A phenylalanine at the end of a helix marked this site on a nucleotidyltransferase from Betaproteobacteria. In the starting complex, its ring was contacted by both the N-terminus and the last helix of an 82-residue helical minibinder. Every structure and binding outcome described here was predicted by computation, and none was measured.

Target sequence: MARQSKHIRFQVAHKAAQMMAEEGISDYAFAKRKAAKFFGLDDGDALPSNEEINDAIKEHQAIFFDEEHEERLKVLRLEALSLMKKLNAFNPHLTGGALDGTAGRYPTLHIQLYADSMKEVEFFLLNHNIAYATRDRKSRTKDPMQDKKNIPVLKLEGSMGPIELLIYHIDDLKINKVKASINETQELIDRN

Starting binder: GPTIAERIMALAEQSDPREEPDRHLAYFRRLAERIPPEEARREFLRSVDFLAGSDDPGEAIAILLRHLRPFVERHQARRAAR

Backbone model:
Amino acid sequence: MARQSKHIRFQVAHKAAQMMAEEGISDYAFAKRKAAKFFGLDDGDALPSNEEINDAIKEHQAIFFDEEHEERLKVLRLEALSLMKKLNAFNPHLTGGALDGTAGRYPTLHIQLYADSMKEVEFFLLNHNIAYATRDRKSRTKDPMQDKKNIPVLKLEGSMGPIELLIYHIDDLKINKVKASINETQELIDRN
Amino acid sequence: GPTIAERIMALAEQSDPREEPDRHLAYFRRLAERIPPEEARREFLRSVDFLAGSDDPGEAIAILLRHLRPFVERHQARRAAR
């Protein structure tokens, strides 16, 4: 019985990951519940963690990696680089799936900005006629791969999907190690 | 070239995982060498190890393949339409 529960949890994690990667579902709780119901499970069962699902997402993206995926990744990285150059005043850094190559078919582009305040960035966006959204109460659900701090986020629309600008204070540059500067992003594109 | 997902499904067309689970597991381990990002390769191998350690590896593989198949078919259809 316990061994079957572990294997069903494994199957639920992979099913949830497939739905999130392939159907544009971003809500872990929703994907988890839908996958669990597919296997006849409910909240009383030992369901996978969000981290387990995220690991399965990375696996799923990798097994569908091909020449078409490489081209989409290059286009996504070029869009990121173009936006980062516009936002150069805020020392932009690329992170997430566009950086490590695991970005799926419905990517969210994550760019870290460093500023004295979120209002400084908002003022810049407004002056350059760049539309953005500041907050979404539905997005308060914690993503296990994100920093637990309440980091301000500005949402933009990109050509391939949403763009999230993560607003850090200027003094926090060295806190996040897995990121790429404008120059490093350019090198990443040129290498591939 | 064919994706890892397509290679997985190709073996399933030639070999029933319920009858020959070890053949599928061995092939998955070889396919892991084709996964470029090290983190993703490690997660794939952890999944293979988990399947190998289950009470019924053939059934566990068969379930994953059944759910993978429509996404492989969708991927192939998208590529053909290009």

That ring, target Phe64, formed a nonpolar patch with target Ile63. A second patch lay around target Phe10, and charged target residues, including Glu22, Asp55, Lys58 and Glu59, lined the site. Binder helices 3 and 4 supplied most of the contacts. Each candidate was made from, and compared with, the best design up to that point, called the template.

## Candidate 1: Ile4Thr

With Ile4Thr in helix 1, the binder was predicted to bind far more weakly than the starting design. Binder Ile4 had rested against target Ile63, and the two residues shared a backbone hydrogen bond. The mutant could not be placed reliably on the target. Threonine is smaller, more polar and less suited to a helix, so it may have weakened both the packing and the backbone pairing. The starting design remained the template.

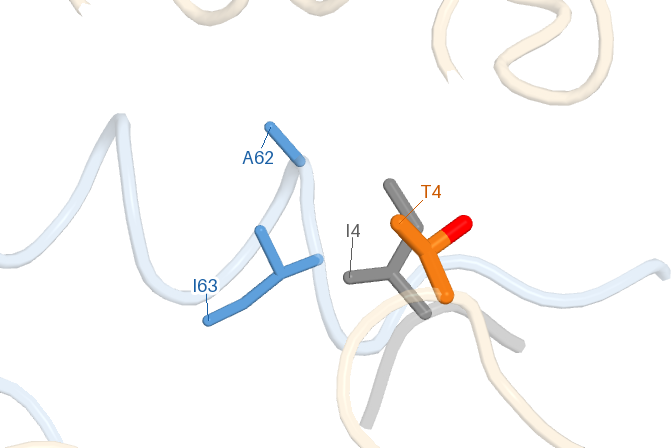
Ile4Thr beside target Ala62 and Ile63, with the old side chain in gray, the new one in orange and target residues in blue. Dashes in these pictures mark polar contacts in a single prediction; only those that persist from model to model count as bonds in the text.

## Candidate 2: Glu43Ala

The helix 3 mutation Glu43Ala scored above the template. Binder Glu43 had lain against target Asp55, bringing two negative charges close together. Alanine kept the contact without the charge, and binder Arg46 gained a salt bridge to the same aspartate, although binder Pro36 lost its contact with target Phe65. Trading repulsion for attraction at this acidic spot probably explained the gain. This candidate became the template.

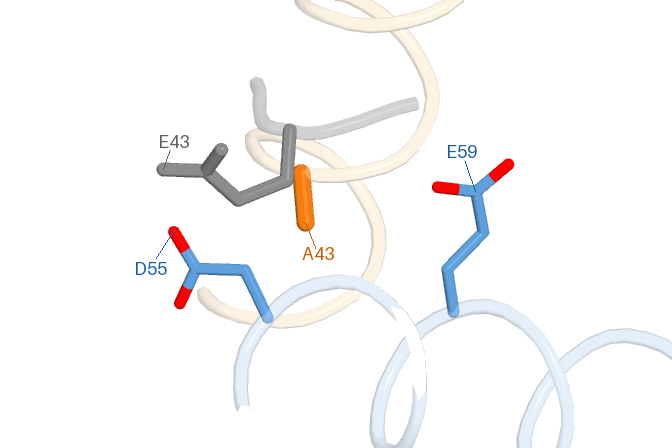
Glu43Ala with target Asp55 and Glu59.

## Candidate 3: Phe50Ala, Asp55Leu, Phe71Tyr

When Phe50Ala, Asp55Leu and Phe71Tyr were made together in the binder, predicted binding was much weaker. In helix 3, Phe50 had covered target Lys6, His7 and Phe10, while the binder's Asp55, in a loop, had formed a salt bridge with target Arg3. Phe71 in helix 4 had touched target Gln18, Glu22, His60 and Phe64. No dependable complex emerged. Losing the ring at position 50 or the salt bridge could have been costly, but the three effects could not be separated, and none of the mutations was kept.

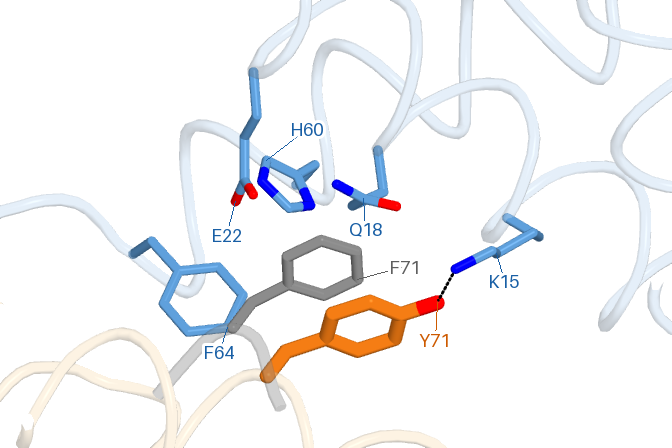
Phe71Tyr among target Lys15, Gln18, Glu22, His60 and Phe64.

## Candidate 4: Arg74Tyr

Arg74Tyr, in helix 4, scored far below the template and was dropped. Binder Arg74 had only grazed target Glu22, and the tyrosine variant's position on the target was uncertain. A positive charge near that glutamate may have helped even without close pairing, but so light a contact did not explain so large a loss.

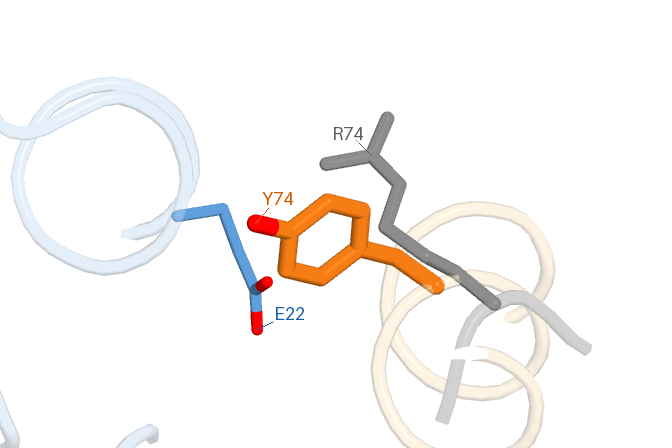
Arg74Tyr near target Glu22, with the variant overlaid on the template's pose.

## Candidate 5: Phe44Arg

The candidate carrying Phe44Arg in helix 3 was predicted to bind much more weakly. Binder Phe44 had lain against target Glu59 and Ile63. Arginine could in principle pair with the glutamate, but no trustworthy binding arrangement was found. A flexible, charged side chain was probably a poor substitute for a flat, nonpolar ring next to the target's isoleucine. Phe44 stayed.

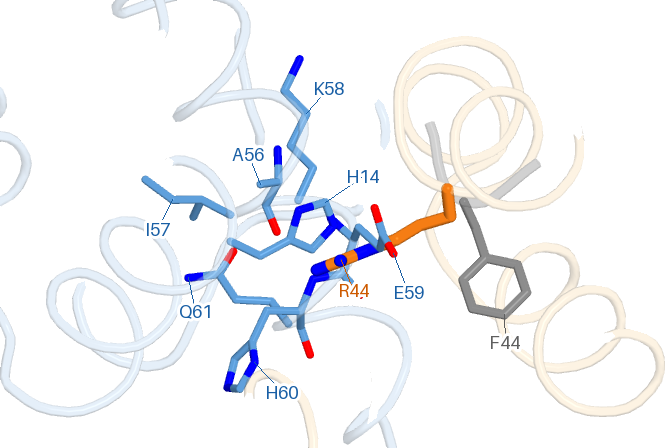
Phe44Arg superimposed on the template's pose, with target His14 and the stretch from Ala56 to Gln61.

## Candidate 6: Phe44Ile, Val72Phe, Arg74His

Combining Phe44Ile in helix 3 with Val72Phe and Arg74His in helix 4 put the candidate far below the template. Beforehand, binder Phe44 had contacted target Glu59 and Ile63, Val72 had met target Phe64, and Arg74 had just reached target Glu22. The new complex was too uncertain for its contacts to be read. Isoleucine may have lacked the ring's reach, phenylalanine may have crowded target Phe64, and histidine would have carried little of arginine's charge. No single cause could be identified, and the template was unchanged.

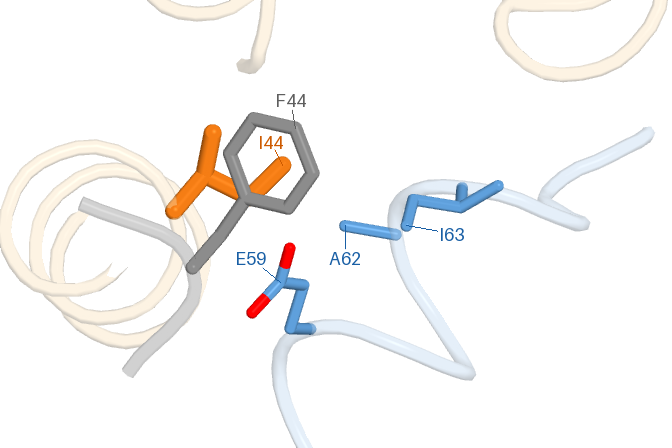
Phe44Ile next to target Glu59, Ala62 and Ile63.

## Candidate 7: Phe50Arg, His67Phe, His75Arg

Phe50Arg, His67Phe and His75Arg together made predicted binding far weaker. In the template, binder Phe50 sat on target Lys6, His7 and Phe10. Along helix 4, His67 touched target Phe38 and Phe39, and His75 touched target Phe64. The variant had no well-defined placement. An arginine at position 50 would have removed aromatic packing and brought a positive charge toward target Lys6, a plausible penalty, though the other mutations may have contributed. All three were discarded.

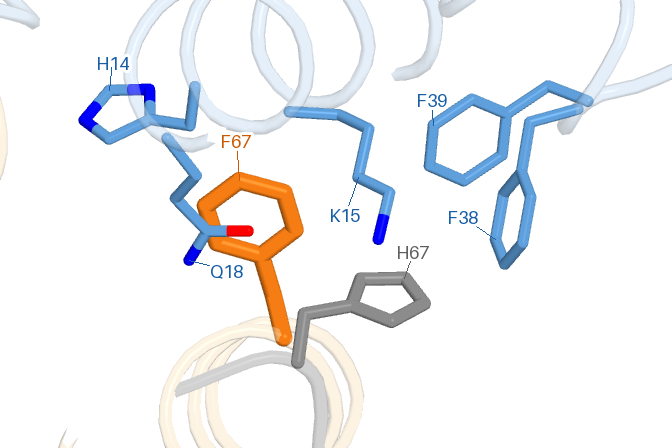
His67Phe laid over the template's pose, with target His14, Lys15, Gln18, Phe38 and Phe39.

## Candidate 8: Ala60His, Leu64Tyr, Arg78Glu

With Ala60His, Leu64Tyr and Arg78Glu, all in helix 4, the binder was predicted to bind more tightly. Binder Ala60 had made a backbone hydrogen bond to target Gln11, whereas the histidine leaned on target His7. Binder Leu64 had contacted target Phe10, Gln11 and His14. Tyrosine kept the contacts with the two rings and added a hydrogen bond to target Glu59, a good chemical match for an aromatic surface with an acid beside it.

Binder Arg78 had formed a salt bridge with target Glu22, while Glu78 made no consistent contact in this model. Elsewhere, binder His75 gained a hydrogen bond to target Glu22, and binder His67 a backbone hydrogen bond to target Gln18. The gain could not be assigned to any one mutation, and all three entered the template.

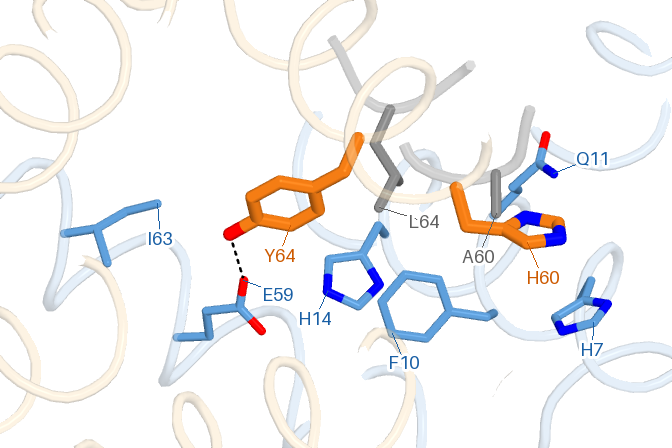
Leu64Tyr and Ala60His with target His7, Phe10, Gln11, His14, Glu59 and Ile63.

## Candidate 9: Glu39Lys, Phe44Gln, His75Asn

The set Glu39Lys, Phe44Gln and His75Asn scored far below the new template and was not retained. Binder Glu39, in helix 3, had formed a salt bridge with target Lys58. Phe44 had packed against target Glu59 and Ile63, and His75 had linked target Glu22 and Phe64. With no credible model of the mutant complex, the causes could only be inferred: lysine would have faced a like charge, glutamine would have put a polar group in place of a nonpolar ring, and asparagine would have offered less surface than histidine.

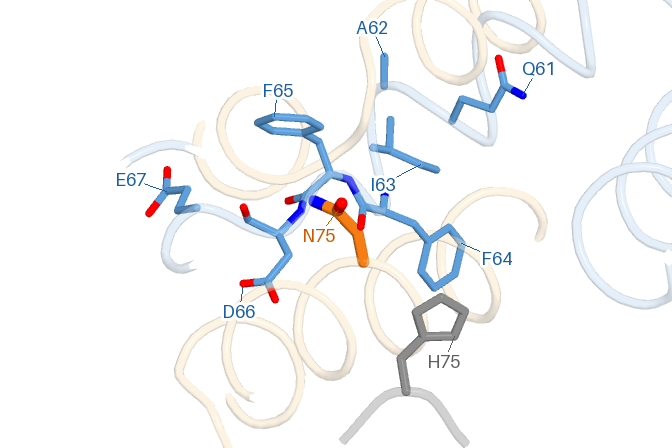
His75Asn overlaid on the template's pose, beside target residues Gln61 to Glu67, including Phe64.

## Candidate 10: Glu39Leu, Phe50Asp, His67Thr

After Glu39Leu, Phe50Asp and His67Thr, predicted binding was much weaker. Leucine could not reproduce binder Glu39's salt bridge to target Lys58, and aspartate offered a small charged group where Phe50 had spread across target Lys6, His7 and Phe10. Binder His67 had contacted target Phe38 and Phe39 and made a backbone hydrogen bond to target Gln18. The variant could not be positioned with confidence, and any of these changes could have been responsible. The template stood.

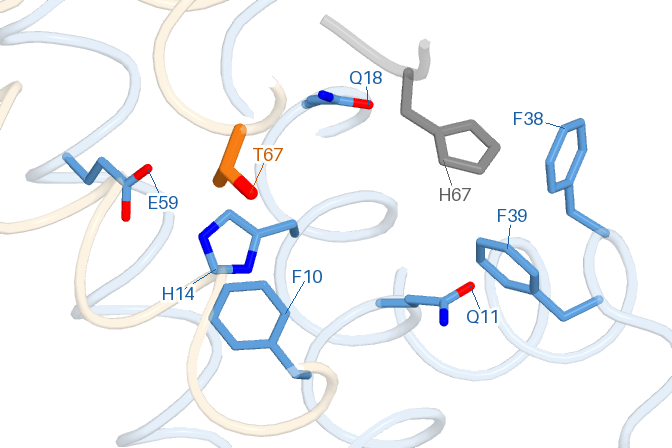
His67Thr placed on the template's pose, with target residues including His14, Gln18, Phe38 and Phe39.

## Candidate 11: Ala40Gly

Ala40Gly, in helix 3, left predicted binding about the same. Binder Ala40 had rested on target Lys58, whereas glycine only brushed target Lys58, Glu59 and Ala62. Binder Ala43 picked up a contact with target Glu59. Either the methyl group contributed little or the new contact offset its loss. The template kept alanine.

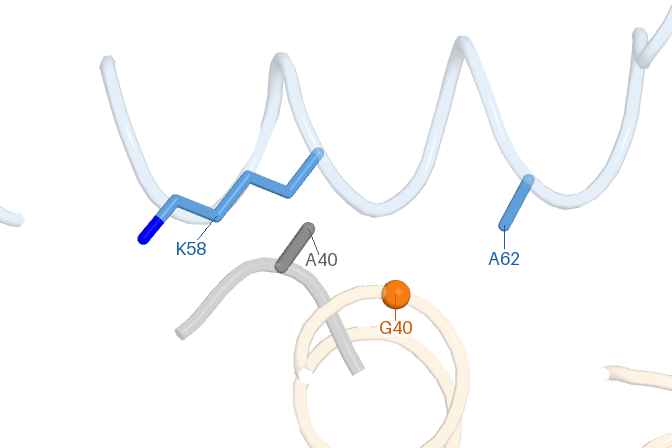
Ala40Gly beside target Lys58 and Ala62.

## Candidate 12: Phe44Tyr

The Phe44Tyr candidate was predicted to bind more weakly. Tyrosine still lay against target Glu59 and Ile63, but contacts changed on helix 4. Binder Tyr64 lost its packing with target Phe10 and His67 lost its backbone hydrogen bond to target Gln18, while Arg74 gained a hydrogen bond to the backbone of target Glu22. The added hydroxyl may have shifted how the binder sat. The loss was milder than with arginine, suggesting that this position favored a ring, preferably a wholly nonpolar one. Phenylalanine was retained.

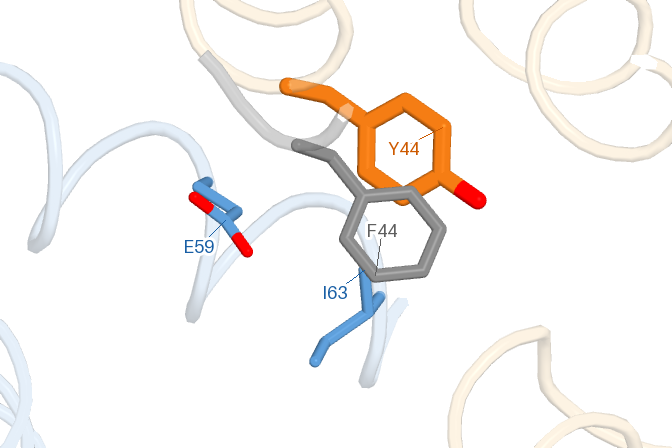
Phe44Tyr against target Glu59 and Ile63.

## Candidate 13: His75Arg

On its own, His75Arg scored about level with the template. Binder His75 had hydrogen-bonded to target Glu22 and touched target Phe64. Arginine kept the Phe64 contact and formed a salt bridge with Glu22, but it also lay against the positively charged target Arg105. Binder Glu39 also lost its packing against target Lys58. The gains and costs may have cancelled, and histidine stayed. Although the template had since changed, this result suggested that His75Arg was not the main liability in candidate 7.

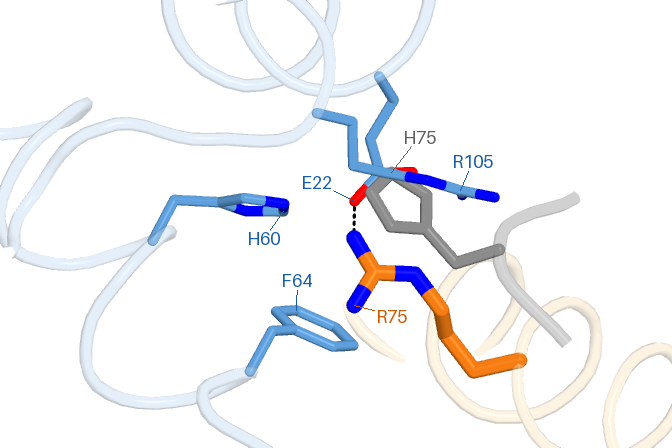
His75Arg among target Glu22, His60, Phe64 and Arg105.

## Candidate 14: Phe71Ser

With Phe71Ser in helix 4, predicted binding was stronger. Binder Phe71 had pressed against target Phe64 but also against the polar Gln18 and Glu22. Serine still touched Phe64 and made a hydrogen bond to Glu22. Nearby, binder His67 settled against target His14 and Gln18, giving up its backbone hydrogen bond to Gln18 and its contact with target Phe38, and binder Tyr64 lost contact with target His14. A small hydrogen-bonding side chain probably suited this polar edge better than a bulky ring, and it may have let the helix reseat. Ser71 joined the template.

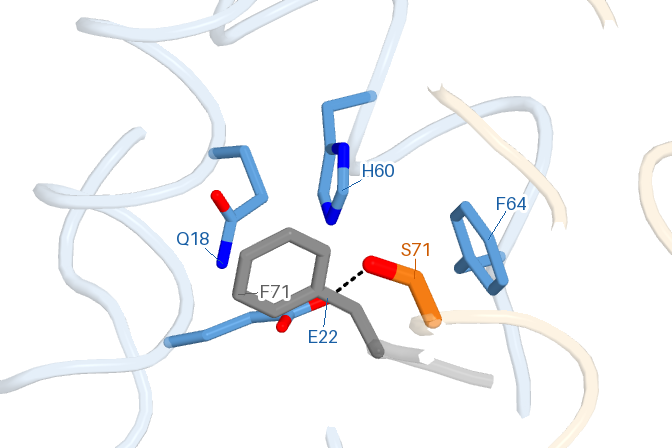
Phe71Ser with target Gln18, Glu22, His60 and Phe64.

## Candidate 15: Pro70Ala

Pro70Ala, in helix 4, scored below the template. Neither proline nor alanine made a lasting contact with the target. However, binder His67 lost its packing against target His14 and Gln18 and touched target Phe39 instead. Alanine usually suits a helix better, but here proline may have imposed a local shape that directed His67 toward the site. Pro70 was kept.

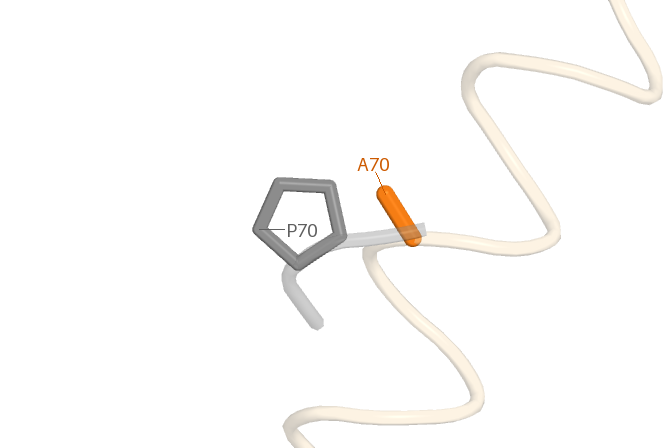
Pro70Ala, with no target residue near enough to be drawn.

## The resulting design

Candidate 14 was the best of the series. It carried Glu43Ala, Ala60His, Leu64Tyr, Phe71Ser and Arg78Glu, and was predicted to bind far more tightly than the starting design. In its confidently modelled interface, binder Arg74 formed a salt bridge with target Glu22, and binder Glu78 formed one with target Arg105.

Final binder: GPTIAERIMALAEQSDPREEPDRHLAYFRRLAERIPPEEARRAFLRSVDFLAGSDDPGEHIAIYLRHLRPSVERHQAERAAR

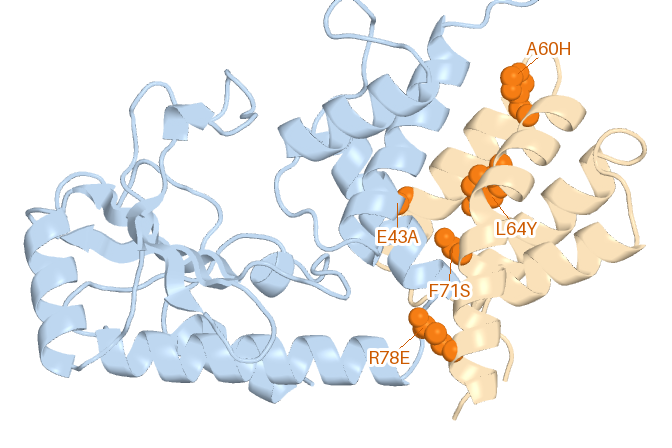
The whole final complex, with the target in pale blue, the binder in pale orange and the side chains that differ from the start as orange spheres.

## What the predictions favored

At the nonpolar patch of target Ile63 and Phe64, the predictions favored isoleucine at binder position 4 and phenylalanine at 44, both supported by single mutations. Around target His7 and Phe10, they favored binder Phe50, His60 and Tyr64, with the tyrosine also reaching target Glu59, though these positions were only changed in combinations.

The charged edges called for complementary partners. Target Asp55 was best met by a small neutral residue at binder position 43, with Arg46 nearby, and target Lys58 was paired with binder Glu39. Target Glu22 was suited by a small hydrogen-bond donor at position 71 and arginine at 74. Position 40 tolerated glycine and position 75 tolerated arginine, without benefit.

The predictions argued against an acid facing target Asp55, added polarity at binder positions 4 and 44, and a bulky aromatic ring at 71 or 74. They also favored leaving binder Pro70 in place, even though it made no steady contact with the target.